# Mutating a nanobody against a Sphingomonas TonB domain protein

The target is a TonB C-terminal domain-containing protein from Sphingomonas, possibly a single domain of it. Its binding site is mostly helical, combining aromatic and small residues with polar and positively charged loop residues. The binders are nanobodies. None has been made or tested, so all structures and outcomes are computed predictions.

Target sequence: MDWTTLPDLPYRTAPQMTPAMHDWARGQVRARKCRARRLVDGRPAVRVEVAVLVHSEDGVRATIPRAIGCPSIEQYAAGLVAGFSRNNLTQRTAAPGAAWYRATVTFAWRQ

Starting nanobody: QVQLQESGGGLVQAGGSLRLSCAASGNSVSDYIMGWYRQAPGKEREFVAAIFFPDRTMYADSVKGRFTISRDNAKNTVYLQMNSLKPEDTAVYYCASIDEDYWGQGTQVTVSS

Backbone model:
């Protein structure tokens, strides 16, 4: 998978992250299942890219997280993106068949 | 708006089983990322399990293999099947809509040795 060439997933309405989602990721870092190697607006953060397979007839068929060394956060991000994309894409692919897109989930929290 | 009501808590002997229910009113539970959390006295609330669309599930390490989250869309209800219960599972269990950050009132589970 060449992540640099994937087009962005075209959400109809941009998904909103909730405090519960951020707090869950903080818990994984506190449990030493991941390291927060980023800052977002001065807050510790973990960023996960998720590949999304979108089929012209069926919508979202698969979500596959990019490996970042944090399996629990990777799986959680994939689950979030599946939910965010349900009935929430501006259009299915114009061509018959399936295409891959990239969605990004950023977890950020106050320490 | 979504209202969540937990039920099924109680007193059970170690090694026993309980099934918690979380009935939702308003929107369908299939539209939300649903989860179970628990809080023991004097401790922070901790994650137990989540179910994502369509059926991906995740569990805390402490409950993997013993607890199963599921949902029944026809009844608009999420379940937590708890097997092989231990005294350390004693807590108030909360159902939550993770994507709306909405919480139920909780149900007490007490596991005696």
């Amino acid at each position: 998978m060449d992540w640099t060439t994937l087009p962005d997933l075209p959400y109809r309405t941009a998904p909103q992250m909730t405090p519960a989602m951020h707090d869950w990721a903080r818990g994984q870092v506190r449990a030493r299942k991941c390291r927060a190697r980023r800052l977002v607006d001065g807050r510790p953060a973990v960023r996960v890219e998720v590949a999304v397979l979108v089929h012209s007839e069926d919508g979202v068929r698969a979500t596959i997280p990019r490996a970042i060394g944090c399996p629990s956060i990777e799986q959680y991000a994939a689950g979030l993106v599946a939910g965010f994309s349900r009935n929430n894409l501006t259009q299915r692919t114009a061509a018959p068949g399936a295409a891959w897109y990239r969605a990004t989930v950023t977890f950020a929290w106050r320490q | 708006q979504v209202q969540l009501q937990e039920s099924g808590g109680g007193l059970v002997q170690a090694g026993g089983s309980l099934r918690l229910s979380c009935a939702a009113s308003g929107n369908s539970v299939s539209d939300y990322i649903m989860g179970w959390y628990r809080q023991a006295p004097g401790k922070e609330r901790e994650f137990v399990a989540a179910i994502f669309f369509p059926d991906r599930t995740m569990y805390a390490d402490s409950v993997k293999g013993r607890f199963t989250i599921s949902r029944d869309n026809a009844k608009n209800t999420v379940y937590l099947q708890m097997n092989s219960l231990k005294p350390e599972d004693t807590a108030v269990y909360y159902c939550a809509s993770i994507d709306e950050d909405y919480w139920g009132q909780g149900t007490q589970v007490t596991v005696s040795s």

Numbering is sequential along each chain. Of the nanobody's three binding loops, CDR1 meets target Arg86, CDR2 covers the helical surface around target Tyr76, and CDR3 reaches target Thr18. Each candidate mutates the current lead, the best nanobody so far, beginning with the starting design.

## Valine in place of Phe53

Phe53, in CDR2, rests against target Arg86. Predicted binding with valine here seems far weaker than for the current lead. The candidate has no reliable placement on the target, perhaps because valine cannot reproduce the broad face that a ring offers arginine.

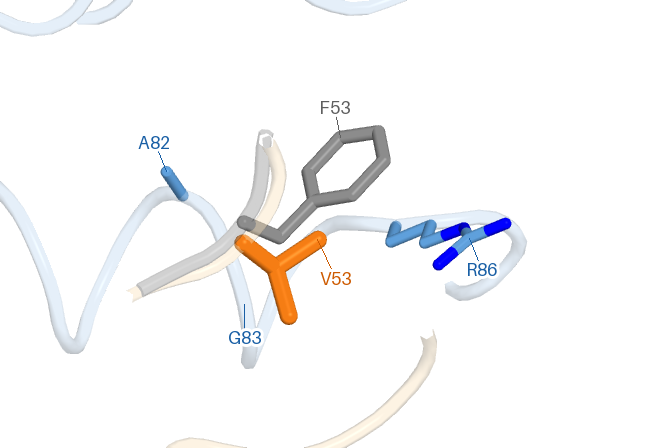
Valine (orange) in place of Phe53 (gray), overlaid on the lead's pose, with target Ala82, Gly83 and Arg86 in blue. Dashes in these pictures mark polar contacts in a single prediction; the text follows the consensus of the predictions, so the two can differ.

## Asparagine in place of Arg56, leucine in place of Met58

In CDR2, Arg56 hydrogen-bonds to target Thr63 and Gln75, while Met58 lies against target Trp24, Ser72, Gln75 and Tyr76. Carrying asparagine and leucine, the nanobody is predicted to underperform the current lead badly. No dependable complex emerges. Both replacements shorten the reach, but their effects cannot be separated.

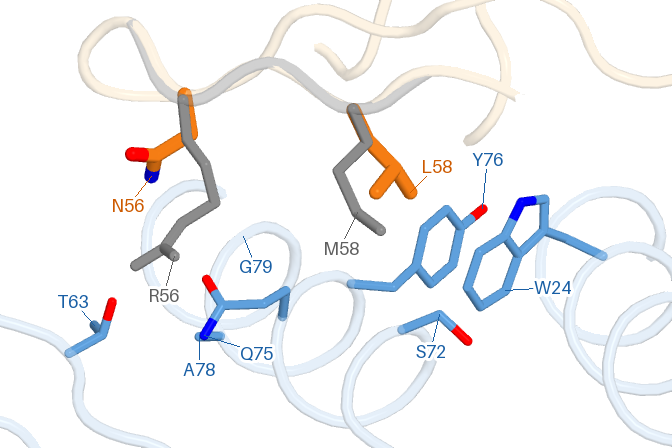
Asparagine and leucine in place of Arg56 and Met58, overlaid on the lead's pose near target Trp24, Thr63 and Gln75.

## Glycine in place of Pro54

Pro54, also in CDR2, makes no consistent target contact. Compared with the current lead, the glycine candidate's computed binding is judged much worse. Its position on the target is uncertain. Proline restricts the backbone and glycine frees it, so Pro54 may hold the neighbouring phenylalanines in place.

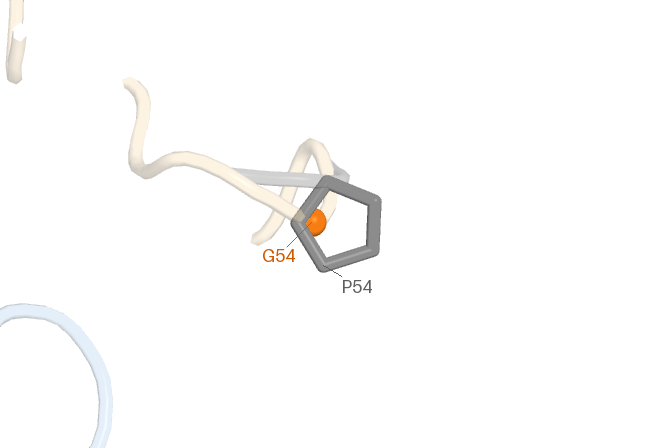
Glycine in place of Pro54, overlaid on the lead's pose, with no target residue near enough to draw.

## Tyrosine in place of Met58

Here Met58 changes alone, beside target Trp24 and Tyr76. Set against the current lead, the tyrosine candidate is expected to bind far more weakly. It finds no convincing fit, suggesting that a rigid ring is too bulky for the space flexible methionine fills.

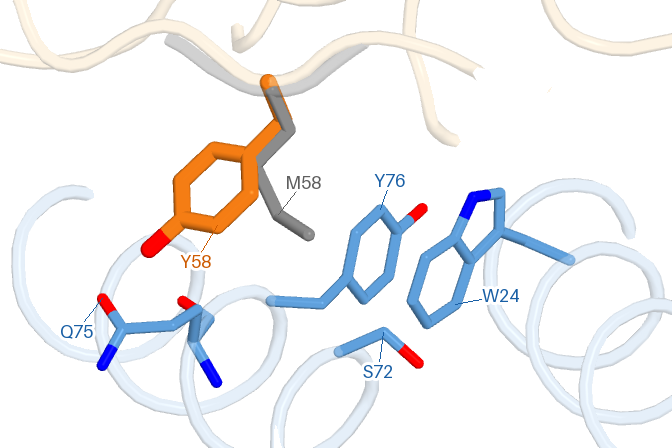
Tyrosine in place of Met58, overlaid on the lead's pose among target Trp24, Ser72, Gln75 and Tyr76.

## Leucine in place of Phe52

Phe52 of CDR2 covers target Tyr76, Gly79 and Leu80. With leucine, modelled binding seems far weaker than the current lead's. The binding geometry is unresolved. Glycine leaves an open patch on a helix, which a flat ring probably covers better than a branched chain.

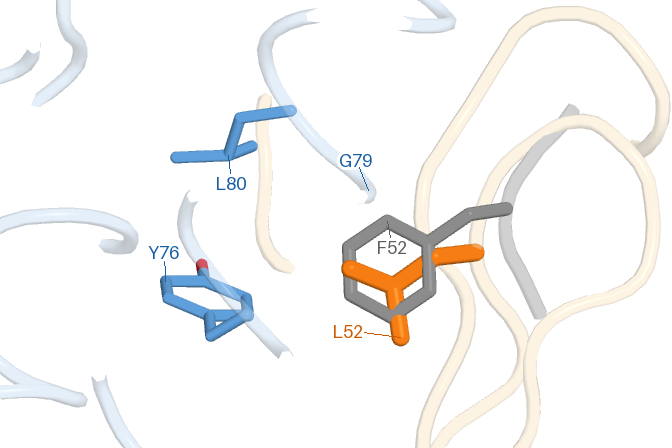
Leucine in place of Phe52, beside target Tyr76, Gly79 and Leu80.

## Tyrosine in place of Ser30, asparagine in place of Asp31

Both CDR1 residues engage target Arg86, Ser30 through a backbone hydrogen bond and Asp31 through a salt bridge. The nanobody carrying tyrosine and asparagine greatly outperforms the current lead in predicted binding, and replaces it.

Tyr30 now lies against the arginine, and Asn31 hydrogen-bonds to it. Aromatic packing may more than repay the lost charge pair, although neither mutation can be credited alone.

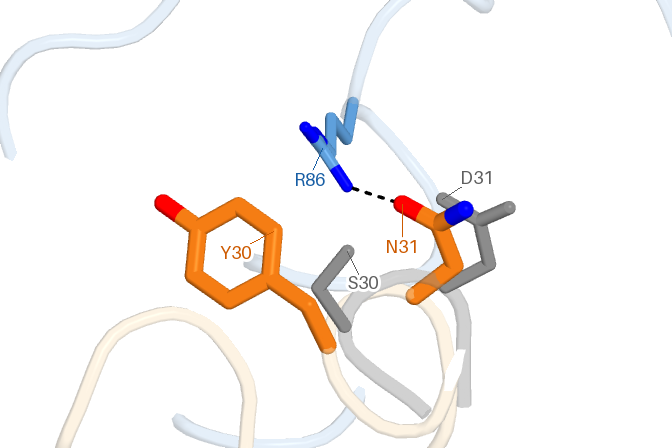
Tyrosine and asparagine in place of Ser30 and Asp31, beside target Arg86.

## Tyrosine in place of Asp101

Asp101, in CDR3, sits against target Pro19. When the tyrosine candidate is compared with the current lead, its predicted binding is judged far worse. It cannot be placed with confidence. Rings often pack well on proline, but this one may lack room.

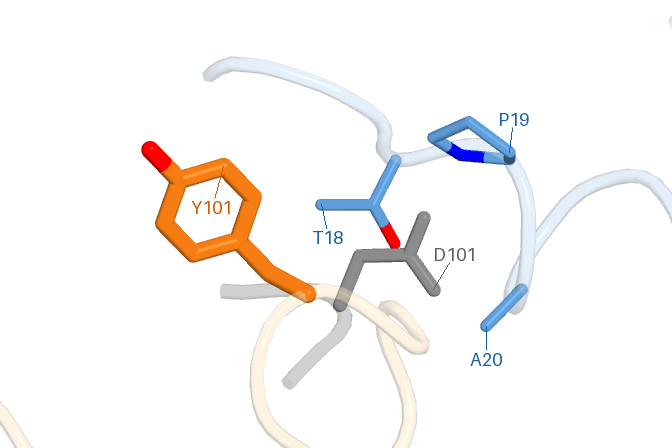
Tyrosine in place of Asp101, overlaid on the lead's pose near target Thr18, Pro19 and Ala20.

## Alanine in place of Met58

Alanine removes most of the Met58 side chain, which touches target Trp24, Ser72, Gln75 and Tyr76. Relative to the current lead, this candidate is expected to bind much more weakly. No clear binding mode remains. Since both smaller and larger residues fare poorly, the site probably requires a close match in shape.

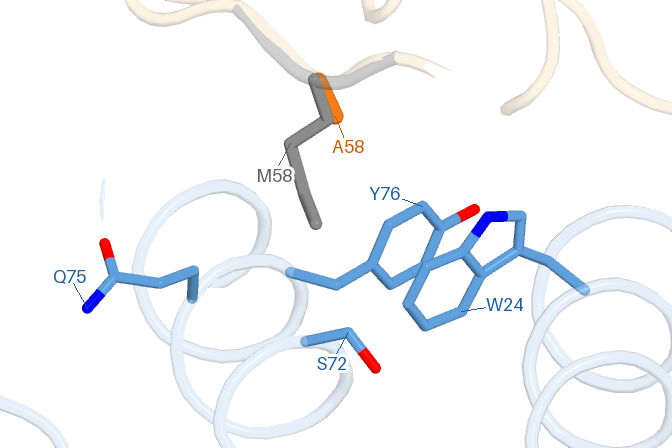
Alanine in place of Met58, overlaid on the lead's pose among target Trp24, Ser72, Gln75 and Tyr76.

## Methionine in place of Phe53

Methionine replaces the Phe53 ring that meets target Arg86. Computed binding strength seems far below the current lead's. The complex is poorly defined, as with valine, suggesting that hydrophobicity alone cannot substitute for an aromatic face.

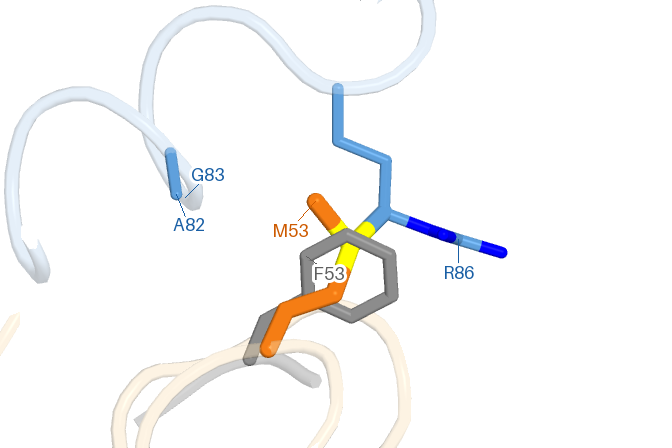
Methionine in place of Phe53, near target Ala82, Gly83 and Arg86.

## Tyrosine in place of Phe52, methionine in place of Arg56

In the current lead, Phe52 contacts target Tyr76, Gly79 and Leu80, and Arg56 hydrogen-bonds to target Gln75. With tyrosine and methionine, the nanobody is predicted to underperform that lead by a wide margin. Its placement is unreliable. Burying a hydroxyl, losing the hydrogen bond, or both could be responsible.

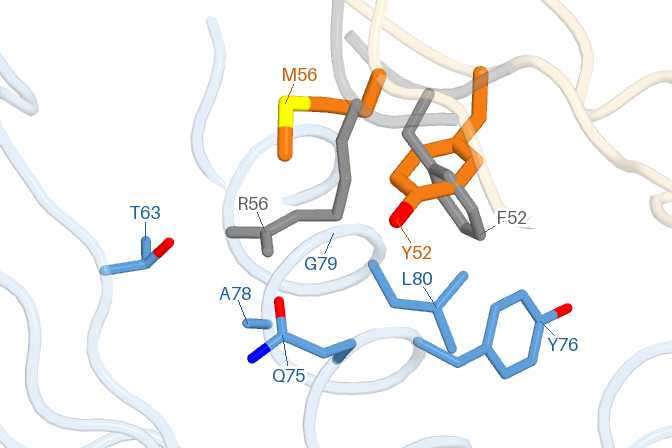
Tyrosine and methionine in place of Phe52 and Arg56, near target Gln75, Tyr76, Gly79 and Leu80.

## Arginine in place of Glu100

Glu100 of CDR3 only grazes target Thr18, and arginine reverses its charge. Against the current lead, the candidate's modelled binding is judged far better, so the mutation is kept.

Arg100 touches target Thr18 just as lightly, and binder Asp101 loses its packing with target Pro19. These contacts do not explain the gain. One possibility is a more favourable charge balance between binder Asp99 and Asp101.

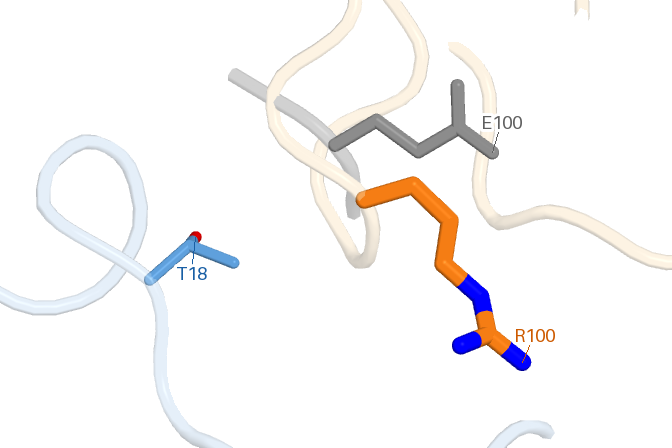
Arginine in place of Glu100, beside target Thr18.

## Leucine in place of Ile33

Ile33, in CDR1, presses against target Leu80. Leucine has the same size but branches farther from the backbone. Set against the current lead, this candidate is predicted to bind more tightly, and becomes the new lead.

Leu33 brushes target Met21, Tyr76 and Leu80, while binder Tyr32 gains packing against target Gly83. Binder Asn31 loses its hydrogen bond to target Arg86, and binder Ile98 and Asp101 lose packing with target Met21 and Thr18, respectively. The altered branching may let CDR1 settle more favourably.

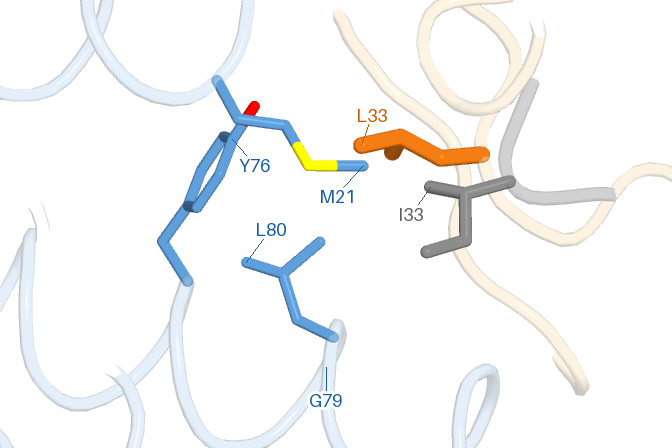
Leucine in place of Ile33, near target Met21, Tyr76, Gly79 and Leu80.

## Isoleucine in place of Asp99

Asp99, in CDR3, lightly touches target Thr18 and Met21. With isoleucine, predicted binding seems much weaker than for the current lead.

Ile99 skims those residues plus target Gln16, Gly83 and Phe84. Binder Arg56 regains a hydrogen bond to target Thr63, and binder Ile98 and Asp101 recover their packing, but Tyr32 loses its hold on target Gly83. That loss may outweigh the gains: more contacts need not mean a better interface.

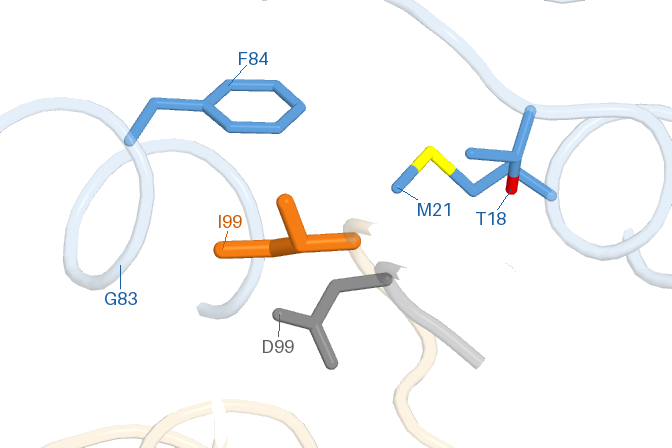
Isoleucine in place of Asp99, near target Thr18, Met21, Gly83 and Phe84.

## Phenylalanine in place of Leu33

Leu33 makes glancing contact with target Met21, Tyr76 and Leu80. The nanobody carrying phenylalanine here greatly underperforms the current lead in computed binding. The ring makes no lasting target contact, although binder Ile98 regains packing with target Met21. The position probably suits a medium aliphatic side chain better.

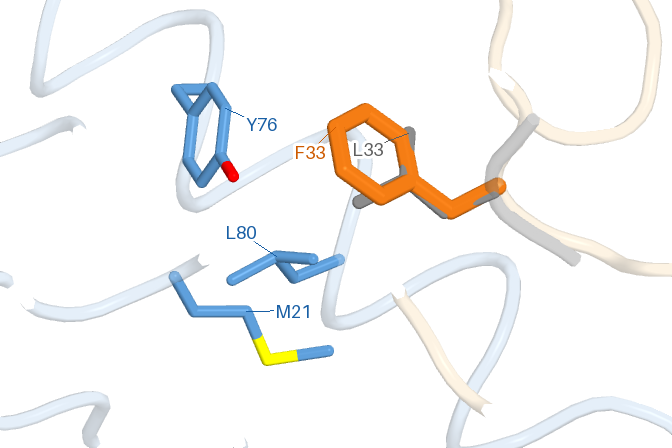
Phenylalanine in place of Leu33, near target Met21, Tyr76 and Leu80.

## Leucine in place of Arg56

Arg56, which hydrogen-bonds to target Gln75, now changes alone. Compared with the current lead, the leucine candidate's predicted binding is judged worse. Leu56 rests against Gln75, and binder Asp101 gains packing with target Thr18. Nonpolar contact apparently does not fully replace arginine's hydrogen bond.

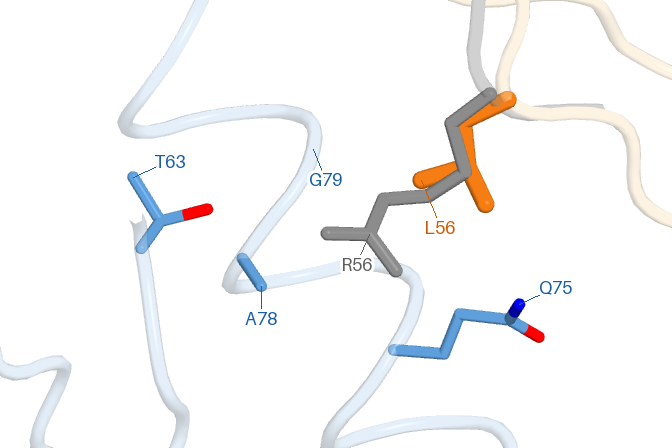
Leucine in place of Arg56, near target Thr63, Gln75, Ala78 and Gly79.

## Glutamate in place of Asp99, valine in place of Asp101

Both CDR3 aspartates graze target Thr18, with Asp99 also brushing target Met21 and Asp101 target Pro19. Relative to the current lead, the candidate with glutamate and valine is expected to bind far more weakly. No trustworthy arrangement emerges. The aspartates may support the loop's shape, but either mutation could cause the loss.

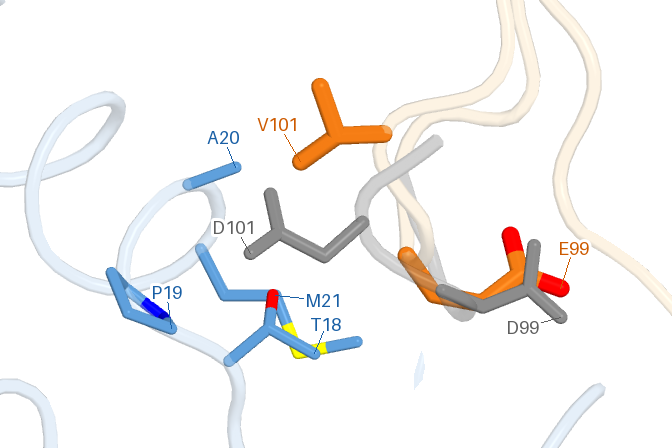
Glutamate and valine in place of Asp99 and Asp101, near target Thr18, Pro19, Ala20 and Met21.

## Glutamine in place of Tyr32, isoleucine in place of Phe52

Tyr32 of CDR1 lies over target Gly83 and Phe84, and Phe52 over target Tyr76, Gly79 and Leu80. With glutamine and isoleucine, modelled binding seems far weaker than the current lead's. The nanobody's orientation is uncertain. Each mutation removes a ring from a helical glycine, plausibly costing close packing, though their shares are unknown.

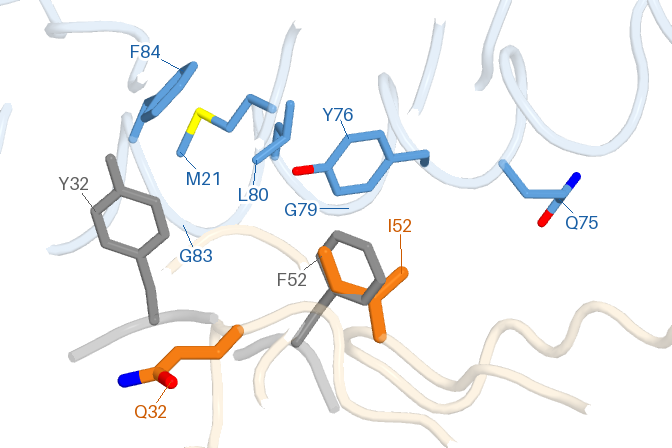
Glutamine and isoleucine in place of Tyr32 and Phe52, near target Tyr76, Gly79, Leu80, Gly83 and Phe84.

## The resulting design

The best design carries tyrosine in place of Ser30, asparagine in place of Asp31, leucine in place of Ile33 and arginine in place of Glu100. Its predicted binding is far better than the starting nanobody's, and its interface is modelled with confidence.

Final sequence: QVQLQESGGGLVQAGGSLRLSCAASGNSVYNYLMGWYRQAPGKEREFVAAIFFPDRTMYADSVKGRFTISRDNAKNTVYLQMNSLKPEDTAVYYCASIDRDYWGQGTQVTVSS

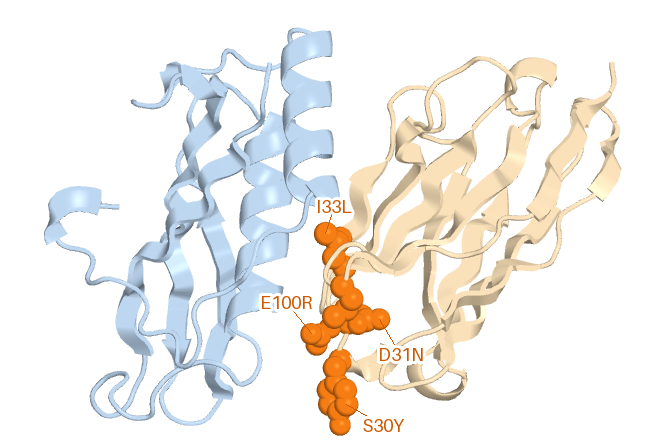
The final complex, with the target pale blue, the nanobody pale orange and the mutated side chains as orange spheres.

## What this target wants from a binder

The predictions favour aromatic rings along the helical surface and beside it: binder Phe52 over target Gly79, Tyr32 over target Gly83 and Phe84, and Phe53 against target Arg86. They also favour flexible Met58 beside target Trp24 and Tyr76, and a long hydrogen-bond donor, Arg56, at target Gln75.

Other contacts persist without being probed by mutation. In the nanobody framework, Phe47 meets target Trp24 and Asp61 forms a salt bridge with target Lys33, while Ile98 of CDR3 makes a backbone hydrogen bond to target Thr18.

Around this core, the predictions prefer a binder with Tyr30 and Asn31 together, leucine at 33 and arginine at 100. They argue against removing the core rings, resizing Met58, loosening Pro54 to glycine, putting a ring at 33, or replacing Asp99 and Asp101 with bulkier or more hydrophobic residues.